# Substitutions in a nanobody designed against ParE

The target was the plasmid stabilization protein ParE, from Pseudomonadaceae.

Target sequence: MLTIALTDKAQSDLEGIHEYYATICGSVVANRIVIDVLGELESLRTFSGLGRRSEFPGVRELVLGRYPYAAPYRVKGDQVQVLRVLHHSMDR

Starting nanobody, numbered sequentially along the chain: DVQLQASGGGSVQAGGSLRLSCVASQNISRFFAMGWYRQVPGSQRERVALIFKDITDYAGSVEGRFTISRDNAKNSIYLQMNNLKPEDSAVYYCRALGRNTYWGQGTQVTVSS

Folding the sequences together gives this model.
Amino acid sequence: MLTIALTDKAQSDLEGIHEYYATICGSVVANRIVIDVLGELESLRTFSGLGRRSEFPGVRELVLGRYPYAAPYRVKGDQVQVLRVLHHSMDR
Amino acid sequence: DVQLQASGGGSVQAGGSLRLSCVASQNISRFFAMGWYRQVPGSQRERVALIFKDITDYAGSVEGRFTISRDNAKNSIYLQMNNLKPEDSAVYYCRALGRNTYWGQGTQVTVSS
């Protein structure tokens, strides 16, 4: 089974998502969203091929089902390294 | 490298309480999230509790009975487990998530009916 790692940029992206929703929807909603996003990322421990191929060699992209985010990631040894968590409109 | 040391497991009757501790070898403020997981033989580890900044979340099966907390000064997280049930019996692991994932050694919790 693989392990999940978050780059510094991915961690910052998640903190930004939290701050954004805390401002517009309140902290309870923001908390739930970040927890749900982490849960979707955790699925890559078991299904690291779940994401689609990206334009960058060795990088796949998980399109999150519940929220308008995508997470580019790569598999490095026994680790799934989540590179970013980006809003669809920012990534196009 | 980061080491996590979990302790506080033991045997208790149903309805009882236990408090687990997890001490890190480094400043825990460096991790994005920390949490407690549990595992019974033959199953995957399941998340029991998570702490992210000052935000906590719990598995539905333990909500209202378990409380995760953090003490940055002691580089520790804790799991207060109240009203324990036999189905809570498992090996409990602490986890730190950041640039890497780190797991503590397990501590056995056994709840007798």

All structures and binding outcomes here were computed, and none was measured.

## Step 1: F52Y

With F52Y, predicted engagement of the target was comparable to that of the starting design, which remained the reference, the best design so far. In the binder's CDR2 loop, F52 lay against the target's helical residues H18 and V34, and tyrosine, the same ring with a hydroxyl added, did likewise. Elsewhere, binder F32 reached target E15 and V34, and binder K53 formed a salt bridge with E15, without net benefit.

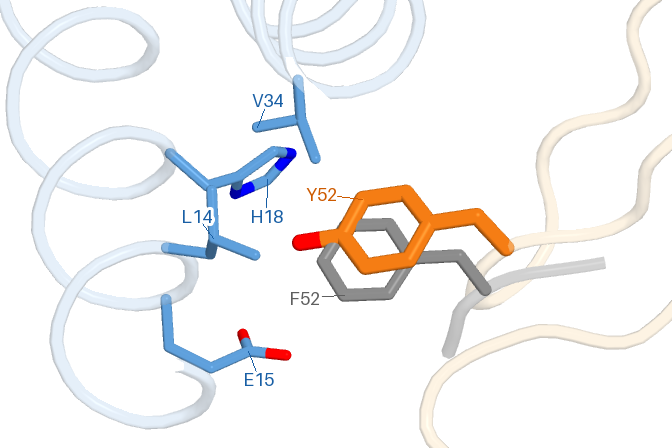
F52Y, with the old side chain in gray, the new one in orange, and target residues L14, E15, H18 and V34 in blue. The close-ups each come from a single predicted structure, whose polar contacts are dashed; the discussion ignores those that don't recur across predictions.

## Step 2: F32Y

The F32Y form was predicted to grip the target about as tightly as the reference, and was not kept. This CDR1 ring nestled among target L6, Q11, L14 and L38, a mostly hydrophobic patch where strand and helix residues meet. Tyrosine preserved those contacts, and binder F52 gained one with target I35. The hydroxyl seemed to be tolerated but to add little.

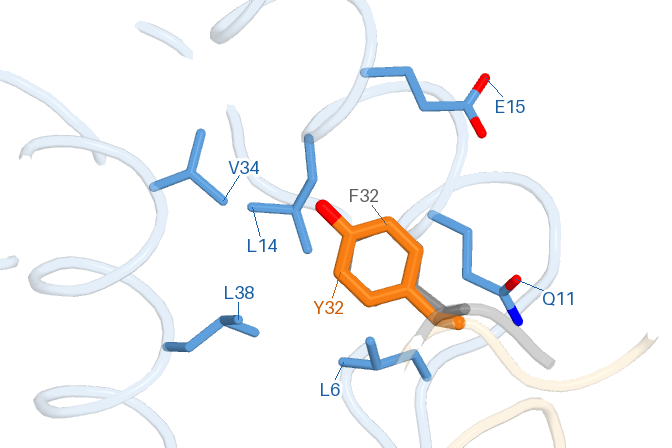
F32Y among target L6, Q11, L14, E15, V34 and L38.

## Step 3: R99K

For predicted binding, R99K was neutral, so the reference stood. The arginine in the binder's CDR3 formed a salt bridge with D8 on a target helix. Lysine kept that bridge and also rested against D8, suggesting that either positive side chain could serve this acidic partner.

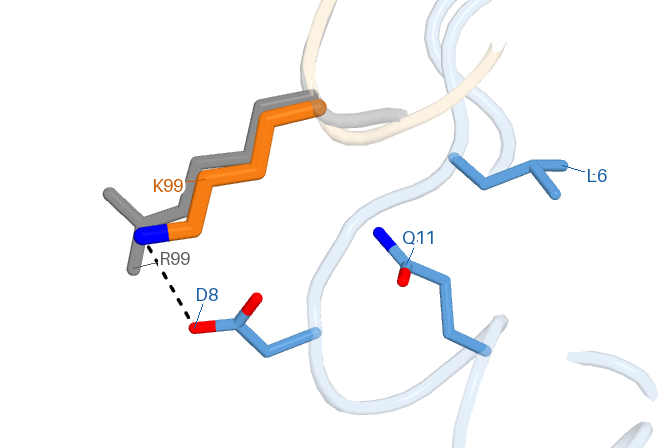
R99K beside target L6, D8 and Q11.

## Step 4: N100S

As for N100S, the variant was expected to bind much like the reference and was set aside. Binder N100, in CDR3, hydrogen-bonded to Q79 on a target strand. Serine is shorter, but its hydroxyl can also donate or accept a hydrogen bond, and it reached the same partner.

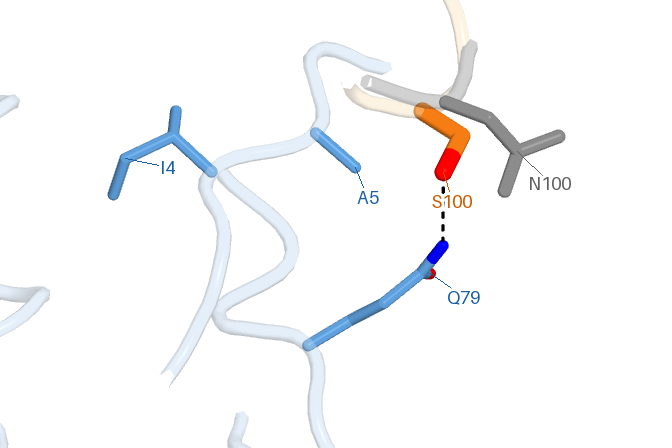
N100S with target I4, A5 and Q79.

## Step 5: I55L

Applied to this binder, I55L was predicted to be neutral, leaving the reference unchanged. The CDR2 isoleucine touched target H18 and N31, whereas leucine touched N31 and I35. Binder F32 also gained contact with target E15 and V34, and binder K53 paired with E15. Reshaping this hydrophobic side chain thus rearranged contacts without any clear advantage.

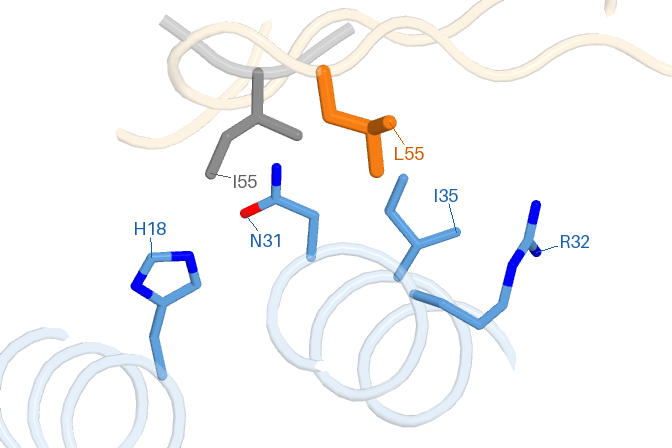
I55L near target H18, N31, R32 and I35.

## Step 6: G98S

The G98S variant was judged worse than the reference in predicted binding and was dropped. In CDR3, the backbone of G98 hydrogen-bonded to the backbone of L6 on a target strand. With serine, the binder could not be placed reliably on the target. Glycine has only a hydrogen for a side chain, so even serine may have crowded this close approach.

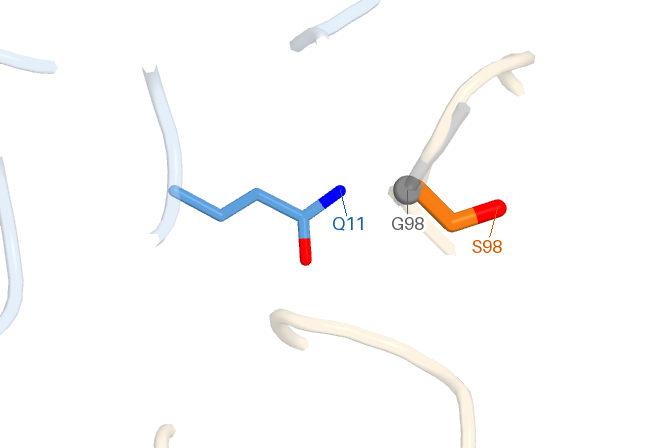
G98S next to target Q11.

## Step 7: D57L

D57L reduced predicted engagement of the target, so aspartate stayed. In the reference, this CDR2 residue formed a salt bridge with target R32 and leaned on I35. The variant gave no trustworthy bound arrangement from which to read new contacts. Leucine might have suited I35, but it cannot pair with a charge, one possible reason for the loss.

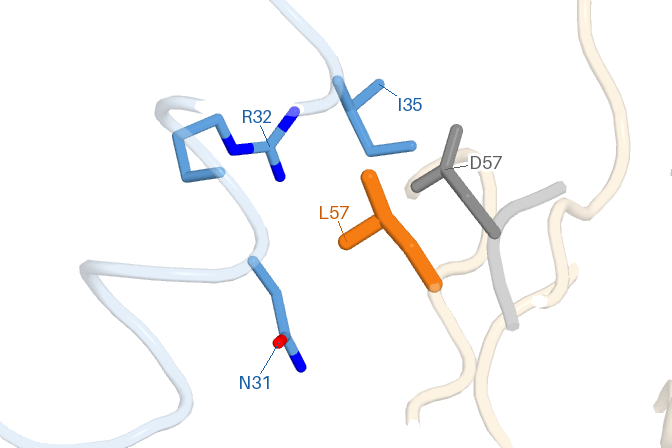
D57L with target N31, R32 and I35.

## Step 8: G98L

The G98L form was predicted to hold the target less tightly than the reference and was discarded. Where the CDR3 glycine had bonded to the main chain of target L6, leucine left the binder's placement uncertain. A small polar residue and a large hydrophobic one had now both fared poorly, which pointed to space or backbone shape more than polarity.

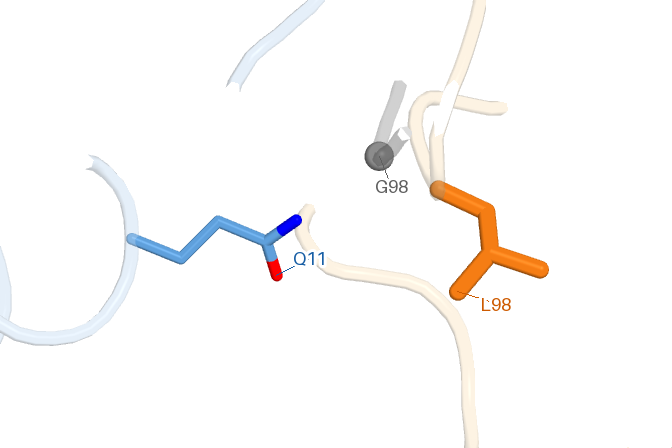
G98L, with the variant laid onto the earlier design's pose, beside target Q11.

## Step 9: L97I

For modelled binding, L97I was detrimental, and leucine was retained. Binder L97, in CDR3, sat against the hydrophobic strand residues I4 and L6 of the target. The isoleucine complex was too uncertain to interpret. Although the two side chains are the same size, isoleucine branches closer to the backbone and may have fitted this surface less well.

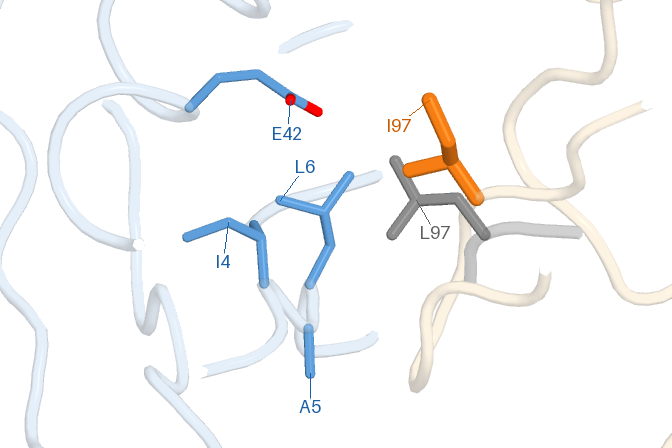
L97I among target I4, A5, L6 and E42.

## Step 10: G98Q

With G98Q, the binder was expected to bind more loosely, and the reference stood. Glutamine offered a flexible side chain capable of hydrogen bonding, yet no dependable complex emerged to show whether the backbone bond to target L6 survived. This again suggested a need for glycine's small size or conformational freedom.

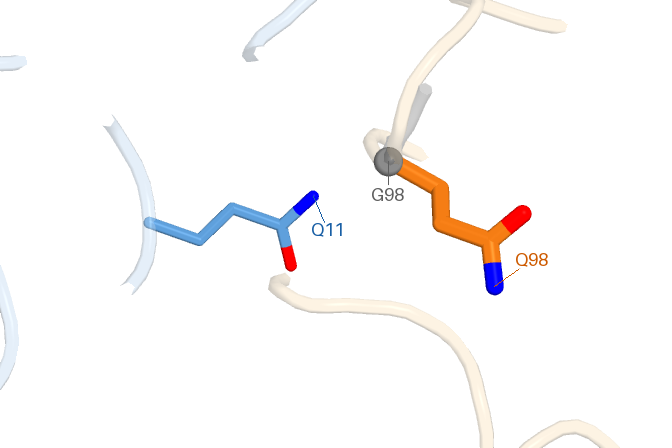
G98Q alongside target Q11.

## Step 11: I55S

Applied to the starting design, I55S was predicted to benefit binding, and the variant became the new reference. Isoleucine had rested against target H18 and N31. Serine gave up H18 but stayed against N31 and hydrogen-bonded to it. The asparagine amide of the target was probably better served by a small hydroxyl-bearing partner than by either isoleucine or leucine.

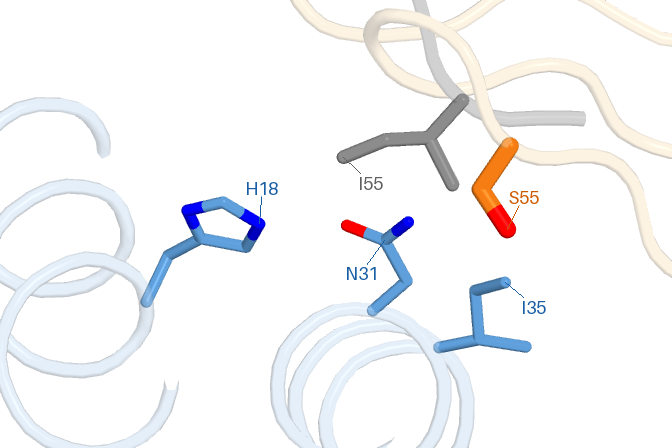
I55S near target H18, N31 and I35.

## Step 12: R99N

The R99N variant, built on I55S, was judged better in predicted binding and became the reference. In CDR3, the salt bridge to target D8 gave way to hydrogen bonds with D8 and Q11, while binder K53 gained a salt bridge with target E15. Asparagine's compact amide may have suited these neighboring helix residues better than the long, charged arginine or lysine, though the K53 pairing could also have contributed.

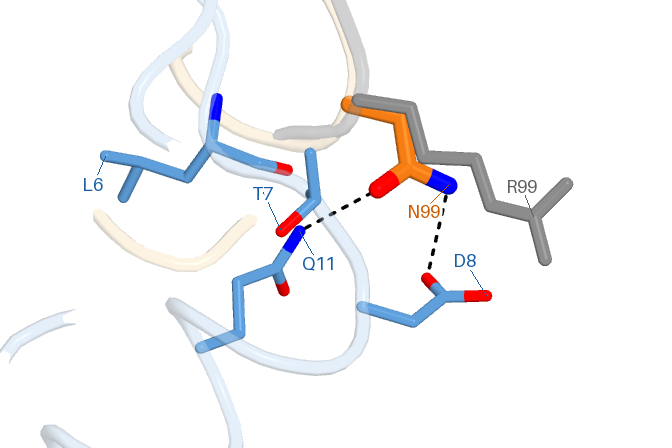
R99N with target L6, T7, D8 and Q11.

## Step 13: N99I

N99I greatly reduced predicted engagement relative to the reference and was rejected. Isoleucine touched target D8 and made a backbone hydrogen bond with target L6, but the asparagine's bonds to D8 and Q11 were gone. Binder L97 also lost contact with target I4. Together with the arginine and lysine results, this suggested that position 99 needed a polar group to meet its polar surroundings.

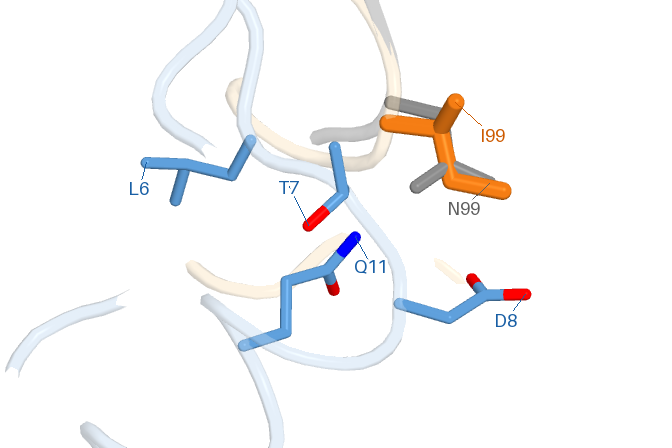
N99I beside target L6, T7, D8 and Q11.

## Step 14: G98V

The G98V form was predicted to grip less tightly, so glycine stayed. Valine only grazed target L6 and Q11, and the backbone hydrogen bond to L6 disappeared. The disturbance spread: binder L97 left target I4, and binder K53 lost its salt bridge with target E15. This was consistent with a side chain at position 98 pushing CDR3 away from the target strand.

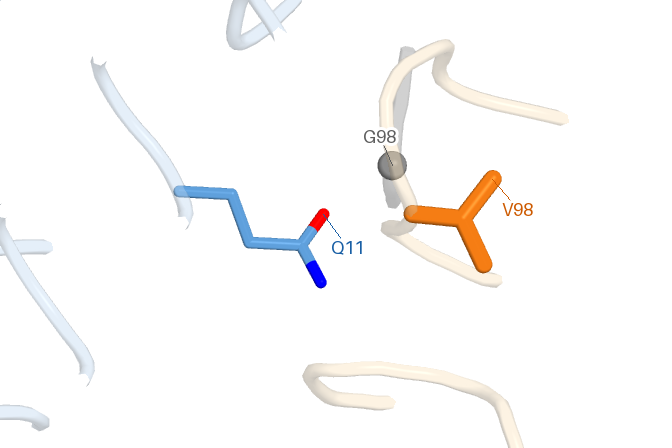
G98V next to target Q11.

## Step 15: K53T

For predicted binding, K53T was strongly detrimental and was not carried forward. In the reference, this CDR2 lysine formed a salt bridge with target E15 and lay against H18. The threonine variant could not be positioned with any certainty. Being short and uncharged, threonine presumably supplied neither the reach nor the charge that those contacts required.

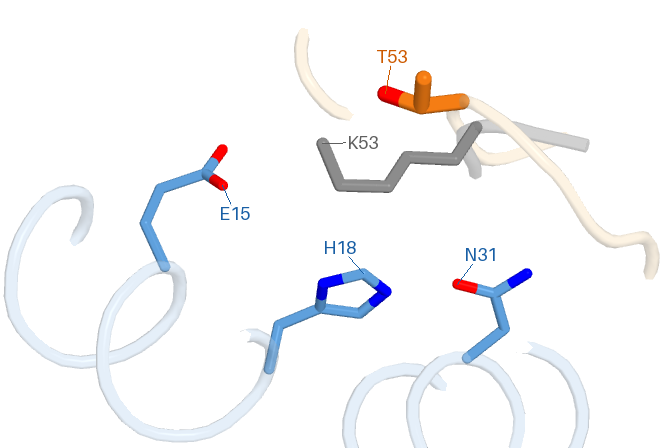
K53T, with the variant laid onto the earlier design's pose, near target E15, H18 and N31.

## Step 16: S55I

With S55I, which restored the starting residue, the binder was expected to bind far more loosely than the reference, so serine stayed. Isoleucine still touched target N31 but could not hydrogen-bond to it through its side chain. Binder F52 also lost target I35, and binder K53 lost target H18. Serine may therefore have helped both by bonding and by leaving its CDR2 neighbors room to settle.

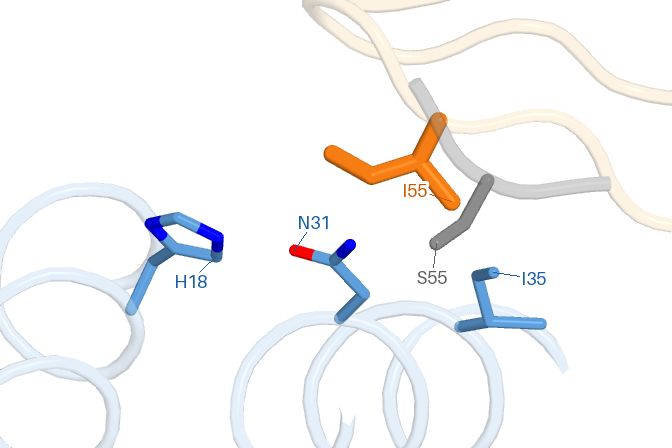
S55I with target H18, N31 and I35.

## Step 17: S55L

Applied to the same reference, S55L was predicted to be highly detrimental and was dropped. Leucine likewise met target N31 without the hydrogen bond, and binder F52 again lost target I35. A new backbone bond between binder T101 and target I4 did not compensate. Leucine and isoleucine had been interchangeable in step 5, and here both fell far short of serine.

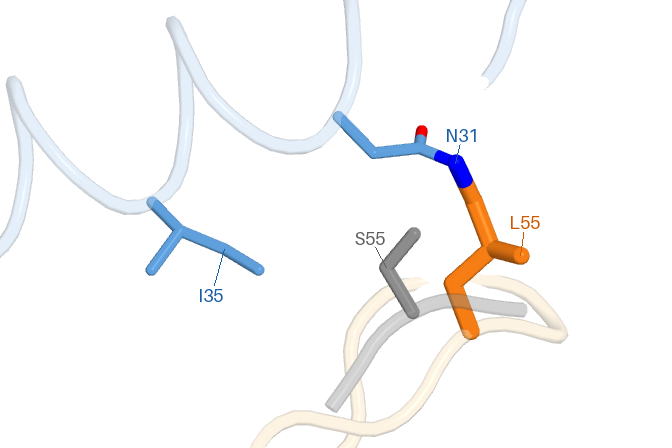
S55L beside target N31 and I35.

## Step 18: L97I

The L97I variant, now made alongside S55 and N99, was judged worse than the reference in predicted binding and was not kept. This time the contacts could be read: leucine spanned target I4 and L6, whereas isoleucine reached only L6. That supported the inference from step 9 that shape mattered here as well as hydrophobicity.

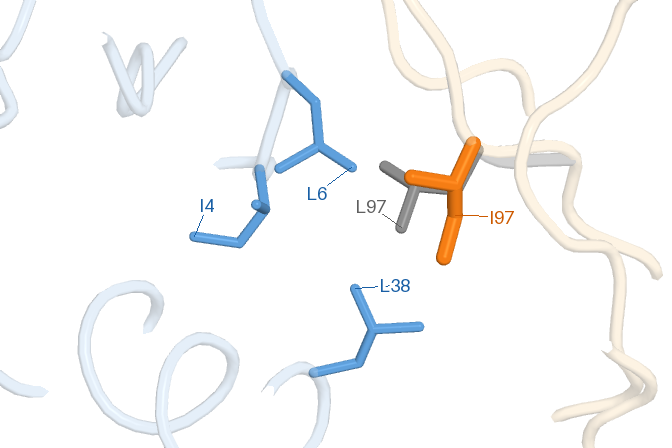
L97I among target I4, L6 and L38.

## Step 19: F52Y

F52Y improved predicted engagement relative to the reference and was kept. Both the old and new CDR2 rings lay against target H18, N31, V34 and I35, so the contacts did not explain the gain. The same substitution had been neutral in step 1, when the ring touched only H18 and V34. Its value apparently depended on I55S, R99N or both, which shows why a neutral substitution can be worth retesting after others have been made.

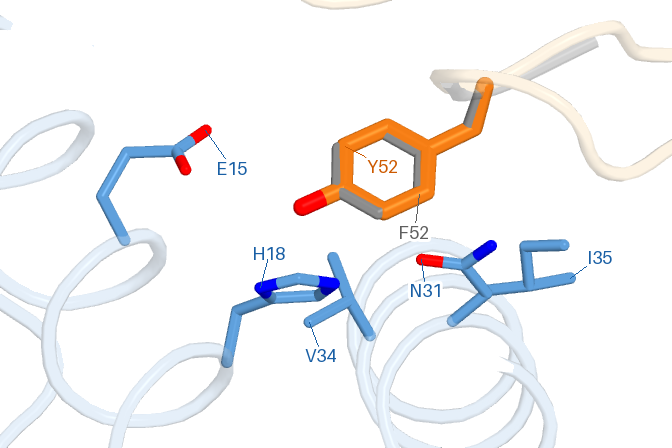
F52Y with target E15, H18, N31, V34 and I35.

## The final design: F52Y, I55S and R99N

The best design carried F52Y, I55S and R99N. Its predicted binding was far better than that of the starting nanobody, and its interface was modelled with confidence.

Final sequence: DVQLQASGGGSVQAGGSLRLSCVASQNISRFFAMGWYRQVPGSQRERVALIYKDSTDYAGSVEGRFTISRDNAKNSIYLQMNNLKPEDSAVYYCRALGNNTYWGQGTQVTVSS

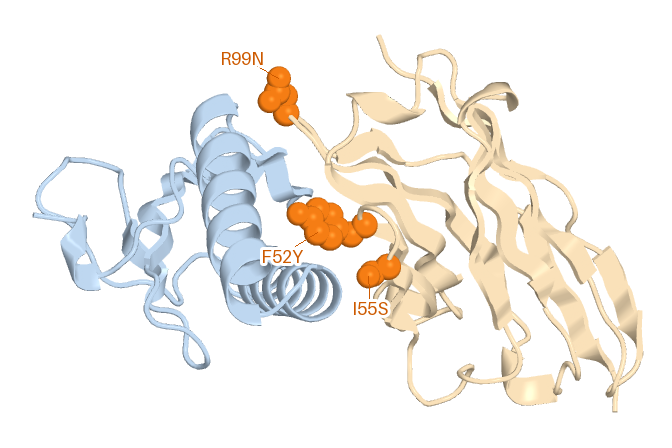
The whole final complex, with the target in pale blue, the binder in pale orange, and the side chains changed by F52Y, I55S and R99N as orange spheres.

## What the predictions favored against ParE

Along the target's strand, the predictions favored a closely fitting CDR3. Binder G98 and T101 made backbone hydrogen bonds to target L6 and I4, respectively, and leucine at 97 covered both. Polar partners surrounded this stretch: asparagine did best at 99, facing target D8 and Q11, and either asparagine or serine served at 100, facing target Q79. Binder R95 paired with target E42, though it was never varied.

Against the helices, the favored design combined aromatic rings with specific polar contacts. Binder F32 covered the patch around target L6, L14, V34 and L38, where tyrosine was also tolerated. CDR2 did best with tyrosine at 52 once S55 and N99 were present, lysine at 53 for target E15, and a small hydrogen-bonding serine at 55 for target N31. Aspartate was preferred to leucine at 57, although in the final model it touched target I35 without its earlier salt bridge.

The predictions argued against adding a side chain at binder position 98, using isoleucine at 97, shortening K53 to threonine, or replacing the polar residues at 55, 57 and 99 with branched hydrophobic ones.